# Fitting a helical minibinder to a phage tail-like protein

How do you cover a surface that mixes oily side chains with charged ones? Burying the oily groups is generally rewarding, but stripping water from a charge is costly unless it finds a partner. A site on a phage tail-like protein from Actinomycetospora succinea, built mostly from strands and loops, poses this problem for a 64-residue, two-helix binder.

Target sequence: MSSPVPFSAADFLVEIEGIGSAGFSRVLLPRQELRTVPYRNGGDGQRTTFAPAGAEVPDHFVVTRGVTADTSLWDWWQETRAGGGSARRASVVLLDESQNEQARWNLVDCDPVAYWLSPLDATLGEVLTETLCMTTGGMDRA

Starting binder: SKPEELERVFEWFMEDNREDFEEFLAETGEDSPERRARHERILRNYREGFEKFMRELRAELARQ

Computed backbone of the complex, before any changes:
């Protein structure tokens, strides 16, 4: 099912250079450099998670969206596997119900390292999704 | 190693999906066997895709 327009409260966008920003349903942000705050596990419309201080945790940026005619994530992954492709800048933007920006995280040097799909099951009405896992060179909150 | 790091990232992704689902159930009260079965199918589908990716990655690394 496509998202309704306008988006509901706690919507977010994922902006990656050369890739459309629509349709992302899930994001995992990389670990912050100096972490002294308690671990939080959100239950709102934005799914962002920061690892507990001192734990061994992934420092990857992971995004998921429904598969459409837009092949740009797949193309970027394929270019990277072939030894081509360039690291890209990205942002994750939290929106309120009025589509005003509430928060923004900017990421530099995002570089694909894994790509996986969910299988399609048309008899159950399930939506095929694609997930791209990237390393980052840094994240900053604007 | 790269395969081990990716496995940890994938398990984090799976845990996040499970937590989000449980929060959805708590917020909506729509806990049913059918909804849980659908969620479990989604998680199984993710794992199948990831395992296929990992088999290909490991095969590539073994050739190096």
């Amino acid at each position: 099912m496509s998202s309704p327009v306008p988006f509901s409260a706690a919507d977010f966008l994922v902006e990656i250079e050369g890739i459309g920003s629509a349709g992302f349903s899930r994001v995992l942000l990389p670990r912050q450099e100096l972490r002294t705050v308690p671990y939080r596990n959100g239950g709102d419309g934005q799914r962002t998670t920061f690892a507990p201080a001192g734990a061994e945790v992934p420092d990857h940026f992971v995004v998921t969206r429904g598969v459409t005619a837009d092949t740009s994530l797949w193309d970027w992954w394929q270019e990277t596997r072939a030894g081509g492709g360039s690291a890209r800048r990205a942002s994750v933007v939290l929106l309120d119900e009025s589509q005003n920006e509430q928060a923004r995280w900017n990421l530099v040097d995002c570089d694909p390292v894994a790509y996986w799909l969910s299988p399609l099951d048309a008899t159950l009405g399930e939506v095929l999704t694609e997930t791209l896992c990237m390393t980052t060179g840094g994240m900053d909150r604007a | 190693s790269k395969p081990e790091e990716l496995e940890r990232v994938f398990e984090w992704f799976m845990e996040d999906n499970r937590e989000d689902f449980e929060e959805f159930l708590a917020e909506t009260g729509e806990d049913s066997p059918e909804r849980r079965a659908r969620h479990e199918r989604i998680l199984r589908n993710y794992r199948e895709g990831f395992e296929k990716f990992m088999r290909e990655l490991r095969a590539e690394l073994a050739r190096q």

All structures and binding outcomes here are computed estimates, and none has been measured. Each design mutates the template, meaning the best binder so far, and is compared with it.

## 1. F24Y and N45G

What happens when helix 1 gains a hydroxyl through F24Y and helix 2 loses a side chain through N45G? Predicted affinity is higher, and this design becomes the template.

Y24 packs against target R40, whereas F24 has no steady partner. G45 gives up asparagine's packing on target P119 and hydrogen bond to E126, and only brushes L117 and P119. Meanwhile, binder R38 and I42 reach target E126, and binder E27 pairs with target R40. The helix may settle better, though this design cannot separate the mutations.

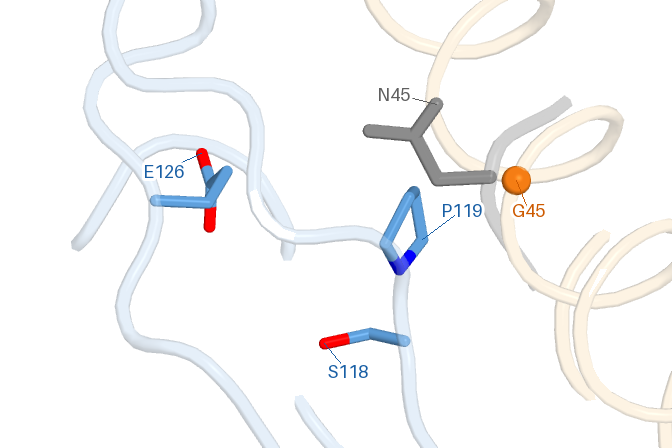
N45G near target S118, P119 and E126, with the old side chain gray, the new one orange and target residues blue. Only one of the repeated predictions is pictured each time, with dashes for its possible hydrogen bonds; a bond that most other predictions lack is treated as absent in the text.

## 2. E19Q and F50H

Can E19Q remove a charge while F50H introduces a more polar ring? The pair is predicted to bind worse.

Q19 loses glutamate's salt bridge to target R35. H50 only grazes target W116, against which phenylalanine packs. Histidine is plausibly a poorer partner for that broad aromatic surface, but either mutation could be responsible.

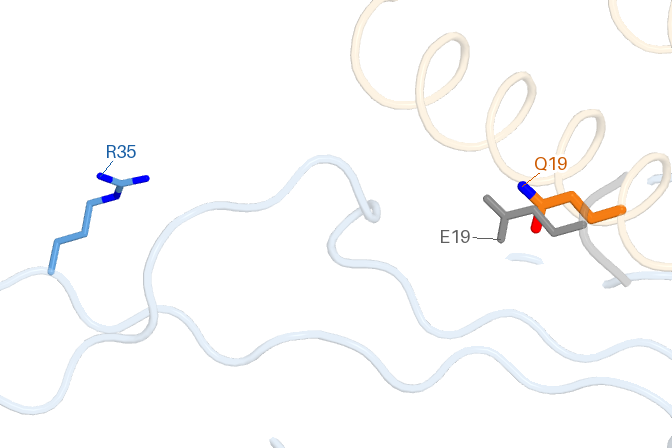
E19Q beside target R35.

## 3. D20G

How does D20G, which strips an acid from helix 1, compare? Predicted affinity is much lower.

D20 forms salt bridges with target R26 and R40 and packs on target P38 and R40. Glycine keeps none of this, and the binder shifts. The likely cost is lost charge pairing, perhaps compounded by glycine's tendency to loosen a helix.

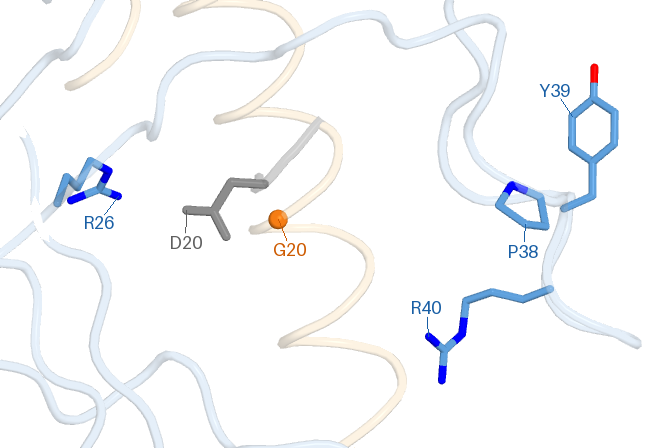
D20G with target R26, P38, Y39 and R40.

## 4. W12R and R38K

What if W12R trades a ring for a charge, while R38K swaps one base for another? The calculation strongly disfavors this design and finds no reliable bound arrangement.

In the template, W12 rests on target L28, V57 and P58, a nonpolar patch that seems ill suited to arginine. Binder R38 pairs with target E126 and hydrogen-bonds to the L124 backbone, a geometry lysine may not reproduce. The blame cannot be divided.

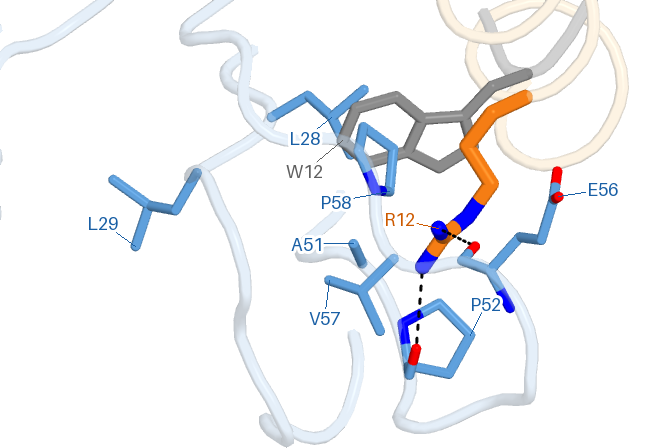
W12R among target L28, V57 and P58.

## 5. F13L and E19D

Does shortening side chains in helix 1 with F13L and E19D help? The combination is expected to reduce affinity.

L13 still packs on target L28 and W116, but trades R26 for V62. D19 keeps its charge yet loses the salt bridge to target R35, and binder N17 loses its hydrogen bond to R26. Reduced reach at either position could explain the result.

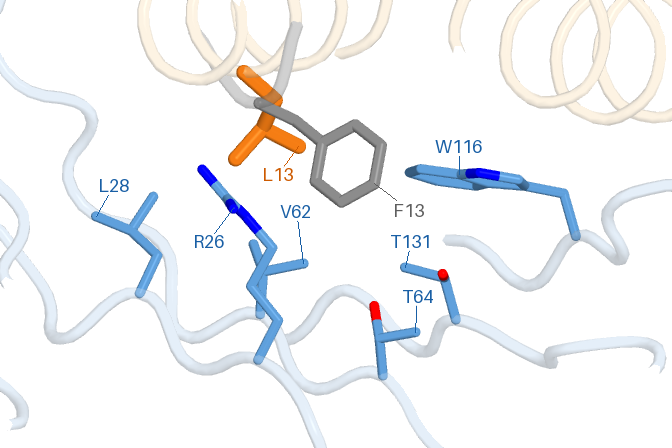
F13L with target R26, L28, V62 and W116.

## 6. L6F and R38Q

How does the binder fare with a bulkier L6F and a neutral R38Q? It is predicted to bind far worse, with no trustworthy placement on the target.

L6 normally lies against target V113 and A114, where a rigid ring might not fit. Glutamine at 38 cannot form arginine's salt bridge with target E126. Both are plausible causes, and neither is tested alone.

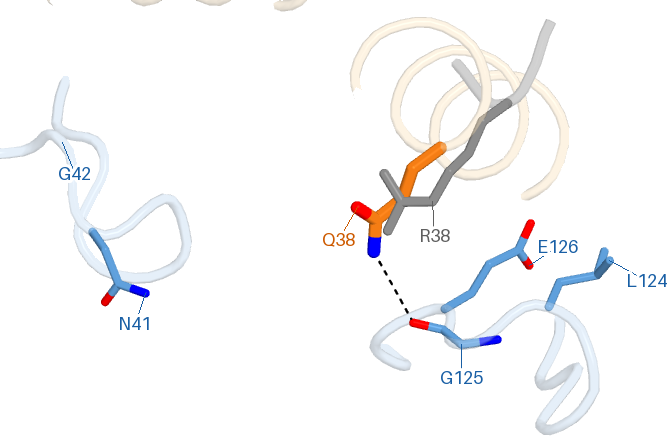
R38Q near target L124, G125 and E126.

## 7. L6M and F10H

Would a flexible L6M and a polar F10H suit the start of helix 1? Predicted affinity falls sharply, and the docking becomes uncertain.

In the template, L6 covers target V113 and A114, and F10 packs on W116. Methionine changes the shape of the first contact and histidine makes the second less oily, so one or both may disturb this nonpolar seam.

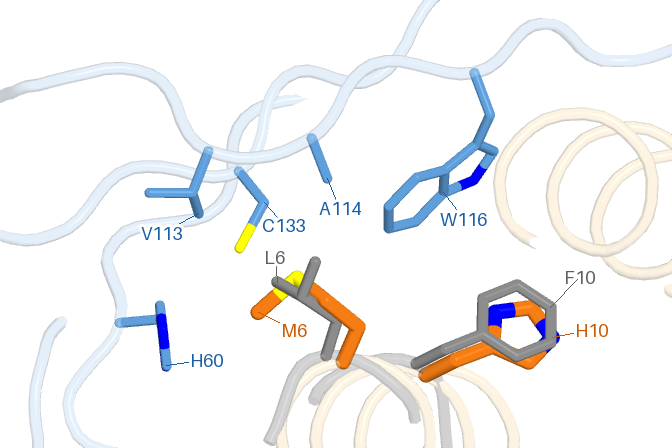
L6M and F10H near target V113, A114 and W116.

## 8. G45N

What does G45N do, restoring the original asparagine while Y24 stays? It is strongly disfavored by the calculation.

N45 packs on target P119, which glycine only skims, so more contact is not necessarily better. This reversal isolates glycine's value in the template, probably that of leaving room for helix 2 beside the proline.

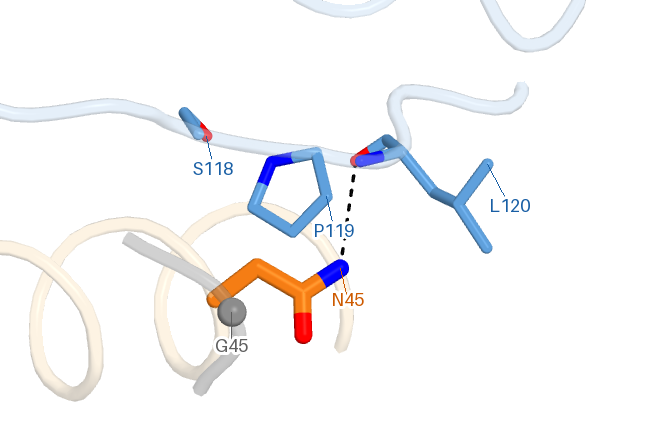
G45N beside target S118, P119 and L120.

## 9. H39F

Is a more hydrophobic ring useful in helix 2, through H39F? Predicted affinity is lower.

Neither histidine nor phenylalanine holds a steady contact with the target, so the contacts leave this decline unexplained.

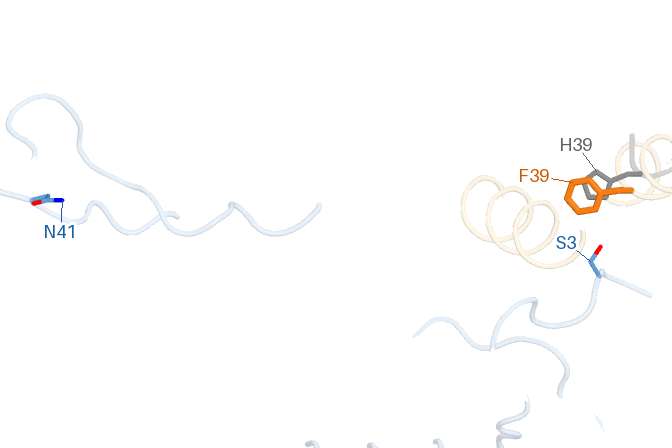
H39F with target S3 and N41.

## 10. R35T

What follows when R35T puts a small neutral residue early in the binder's second helix? The mutation is expected to enhance affinity, and it joins Y24 and G45 in the template.

Neither side chain steadily touches the target, and the salt bridge from binder E27 to target R40 even disappears. Removing a positive charge might help against an arginine-bearing surface, but the contacts do not establish a cause.

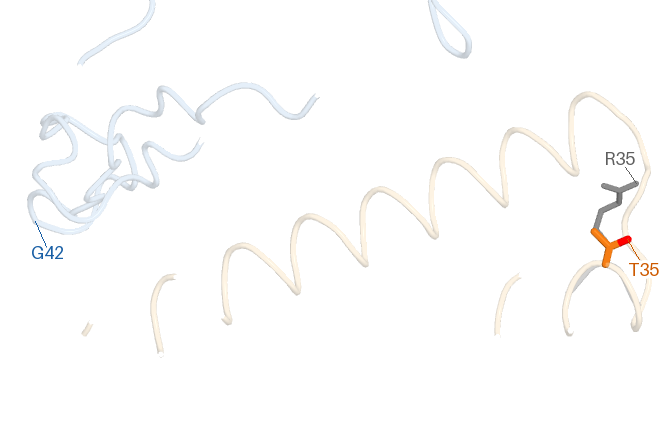
R35T near target G42.

## 11. E60Q

Does neutralizing the far end of helix 2 with E60Q matter? Predicted affinity is about the same, so the template keeps E60.

The salt bridge to target R81 vanishes, and glutamine finds no replacement. Such a pair at the rim may gain little over what water already offers both charges.

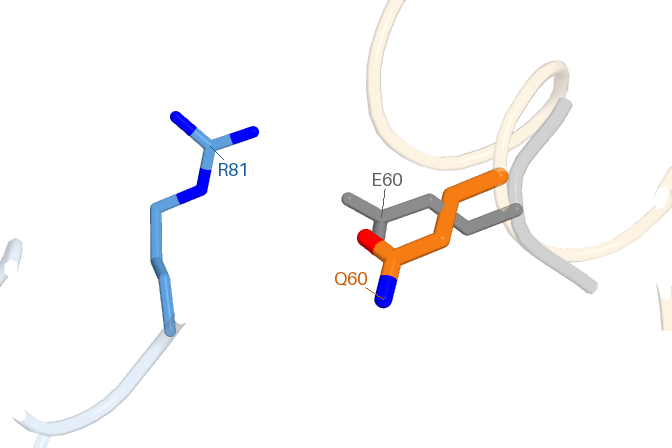
E60Q beside target R81.

## 12. I42W

Does helix 2 benefit from the much larger side chain of I42W? This design is predicted to bind worse.

Tryptophan packs on the same target residues as isoleucine: P119, L124 and E126. Its extra bulk reaches no new partner and may simply fit this surface less comfortably.

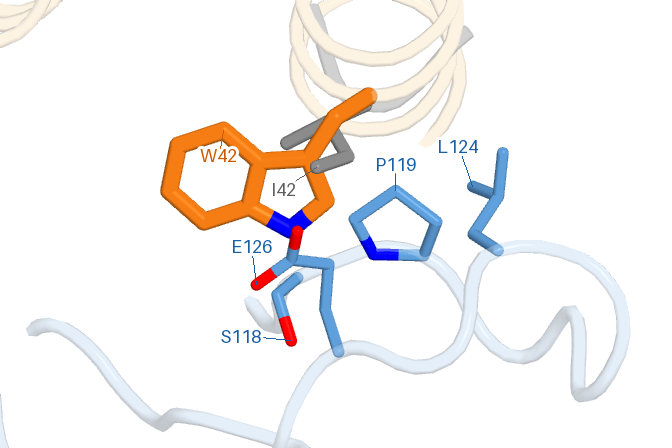
I42W against target P119, L124 and E126.

## 13. E19F and E48I

What if E19F and E48I replace an acid on each helix with a hydrophobic residue? The calculation favors the pair, and both mutations enter the template.

By now neither glutamate has a steady partner. I48 packs on target P119, while F19 lightly touches target T36 and T49. The binder shifts: its E5 hydrogen-bonds to target H60, W12 gains P58, and F13 moves from W116 to V62, while I42 leaves P119 and L124. Exchanging idle charges for nonpolar contact may explain the gain, though neither mutation can claim it alone.

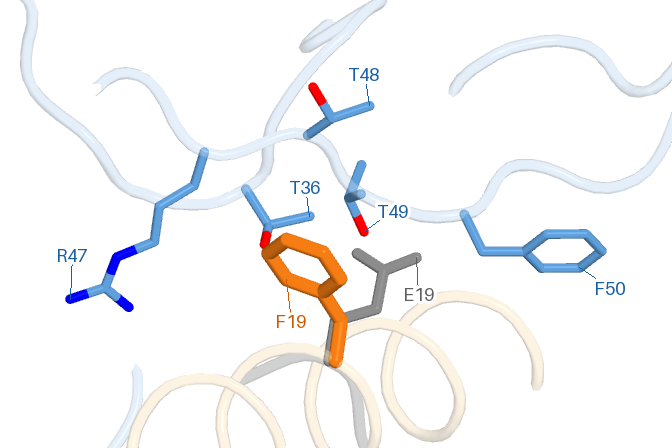
E19F near target T36, R47 and T49, with the old binder laid onto the new pose.

## 14. E15Q and D20G

How does this template respond when E15Q and D20G remove acids from helix 1? Predicted affinity is far lower.

Position 15 has no steady target contact before or after. G20 loses the salt bridge to target R26, and binder Y46 comes away from target S118. The missing charge pair is the most visible suspect, but E15Q may contribute.

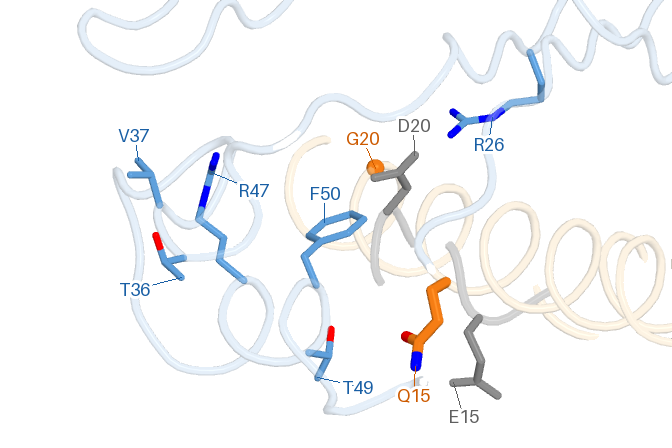
D20G and E15Q with target R26, T36, R47 and T49.

## 15. D20G

And what about D20G alone on this template? It is predicted to bind worse, though less severely than with E15Q.

The bridge to target R26 and binder Y46's packing on S118 go again, and a regained hydrogen bond from binder N17 to R26 apparently cannot compensate. Aspartate is thus preferred on both templates. The contacts do not show why adding E15Q deepens the loss.

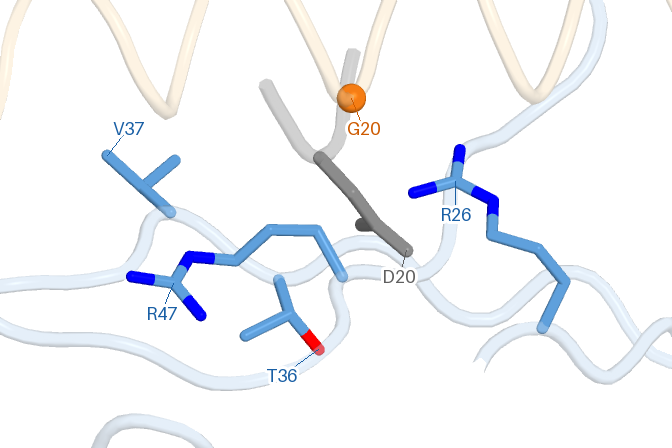
D20G with target R26, T36, V37 and R47.

## 16. E5H and E23W

Can rings replace acids in helix 1 through E5H and E23W? They are expected to reduce affinity greatly.

E5 packs on and hydrogen-bonds to target H60, whereas H5 lies against target E56 in a shifted pose. W23 exchanges a faint contact with target R47 for an equally faint one with A9. Losing H60 could matter, as could tryptophan's bulk.

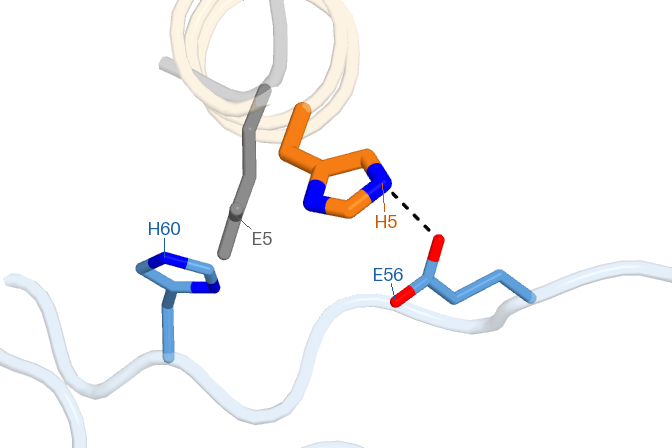
E5H near target E56 and H60.

## 17. N17R

What does a positive charge do midway along helix 1, with N17R? Predicted affinity drops steeply.

N17 packs on target R26, so arginine brings like charges close together. The binder moves, and its E5 loses target H60 while F13 leaves V62 for W116. Repulsion is the natural inference, especially as binder D16 and D20 pair with that same arginine in the template.

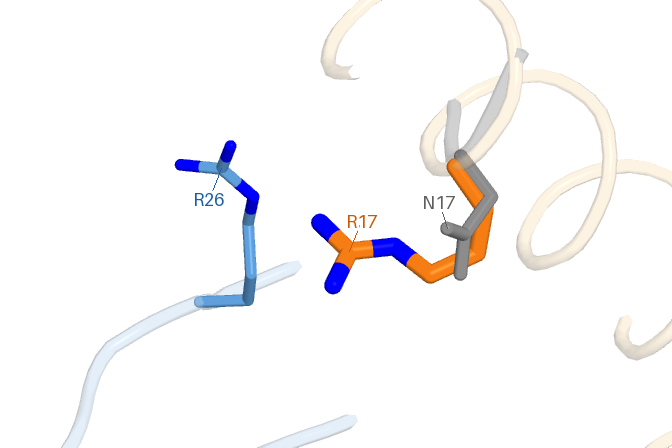
N17R beside target R26, with the old binder laid onto the new pose.

## 18. E15A and F50M

Are E15A and F50M, both helix-friendly choices, useful here? The calculation heavily disfavors them and yields no dependable complex.

E15 has no steady target partner, while F50 packs on target W116. Methionine is oily but lacks a flat ring, which may matter here. Still, both designs that replace F50 carry another mutation, so the evidence is only suggestive.

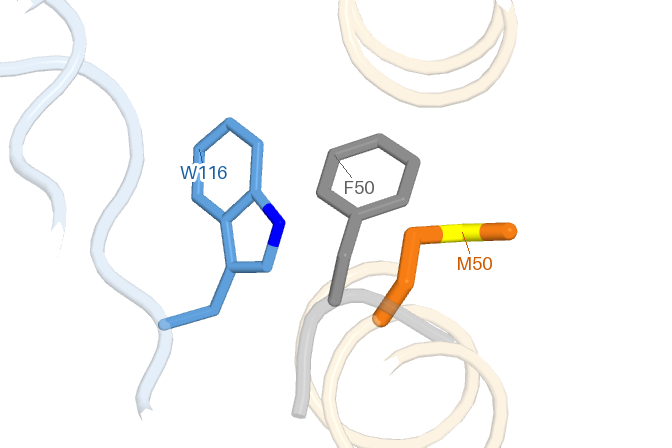
F50M beside target W116.

## 19. E23D and G49P

What comes of shortening an acid with E23D and placing proline in helix 2 with G49P? Predicted affinity is lower.

The light contacts of E23 with target R47, and of G49 with W116 and L117, disappear. The binder shifts, separating its E5 from target H60 and its L6 from A114. Proline lacks the backbone NH that a helix needs and could distort it, although E23D may share the blame.

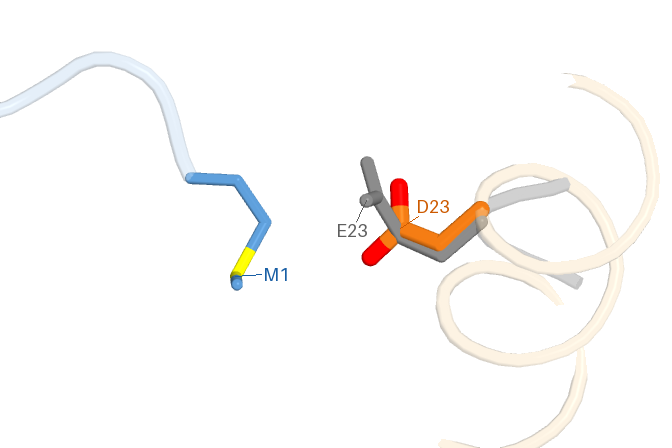
E23D with target M1, the old binder laid onto the new pose.

## What this target asks of a binder

The best binder is design 13, which carries E19F, F24Y, R35T, N45G and E48I. Its modelled interface is confident, and its predicted affinity is far higher than that of the start.

Final binder: SKPEELERVFEWFMEDNRFDFEEYLAETGEDSPETRARHERILRGYRIGFEKFMRELRAELARQ

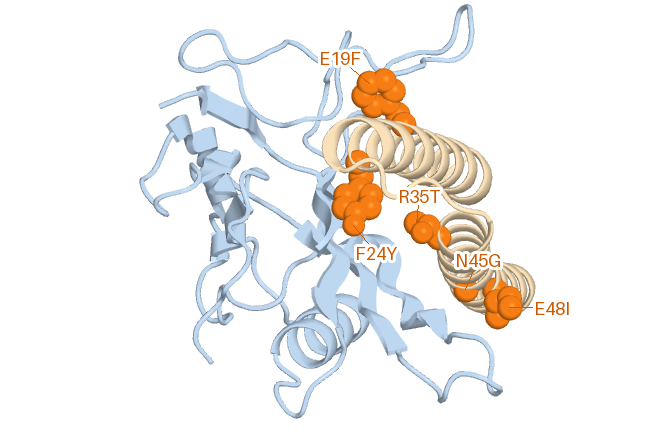
The final complex, target pale blue and binder pale orange, with side chains that differ from the start as orange spheres.

The predictions favor a hydrophobic, largely aromatic core. Binder F10 and F50 meet target W116, W12 covers L28 and P58, F13 meets V62, and L6 rests on A114. Binder F53 packs on target W77 and A114, Y46 on T64 and S118, and I48 on P119. These assignments rest on modelled contacts and paired mutations rather than individual tests.

Around that core, the calculations favor acids facing target R26, supplied by binder D16 and D20, with the direct evidence coming from D20. They prefer neutral asparagine to arginine at binder position 17, the space left by glycine at 45, and threonine over arginine at 35. Binder E5 offers a hydrogen bond to target H60, whereas the salt bridge from binder E60 to target R81 appears dispensable.

The predictions argue against positive charge beside target R26, extra bulk at binder positions 42 and 45, and phenylalanine at 39. More tentatively, they discourage polar or smaller replacements for the aromatic core, and proline within helix 2.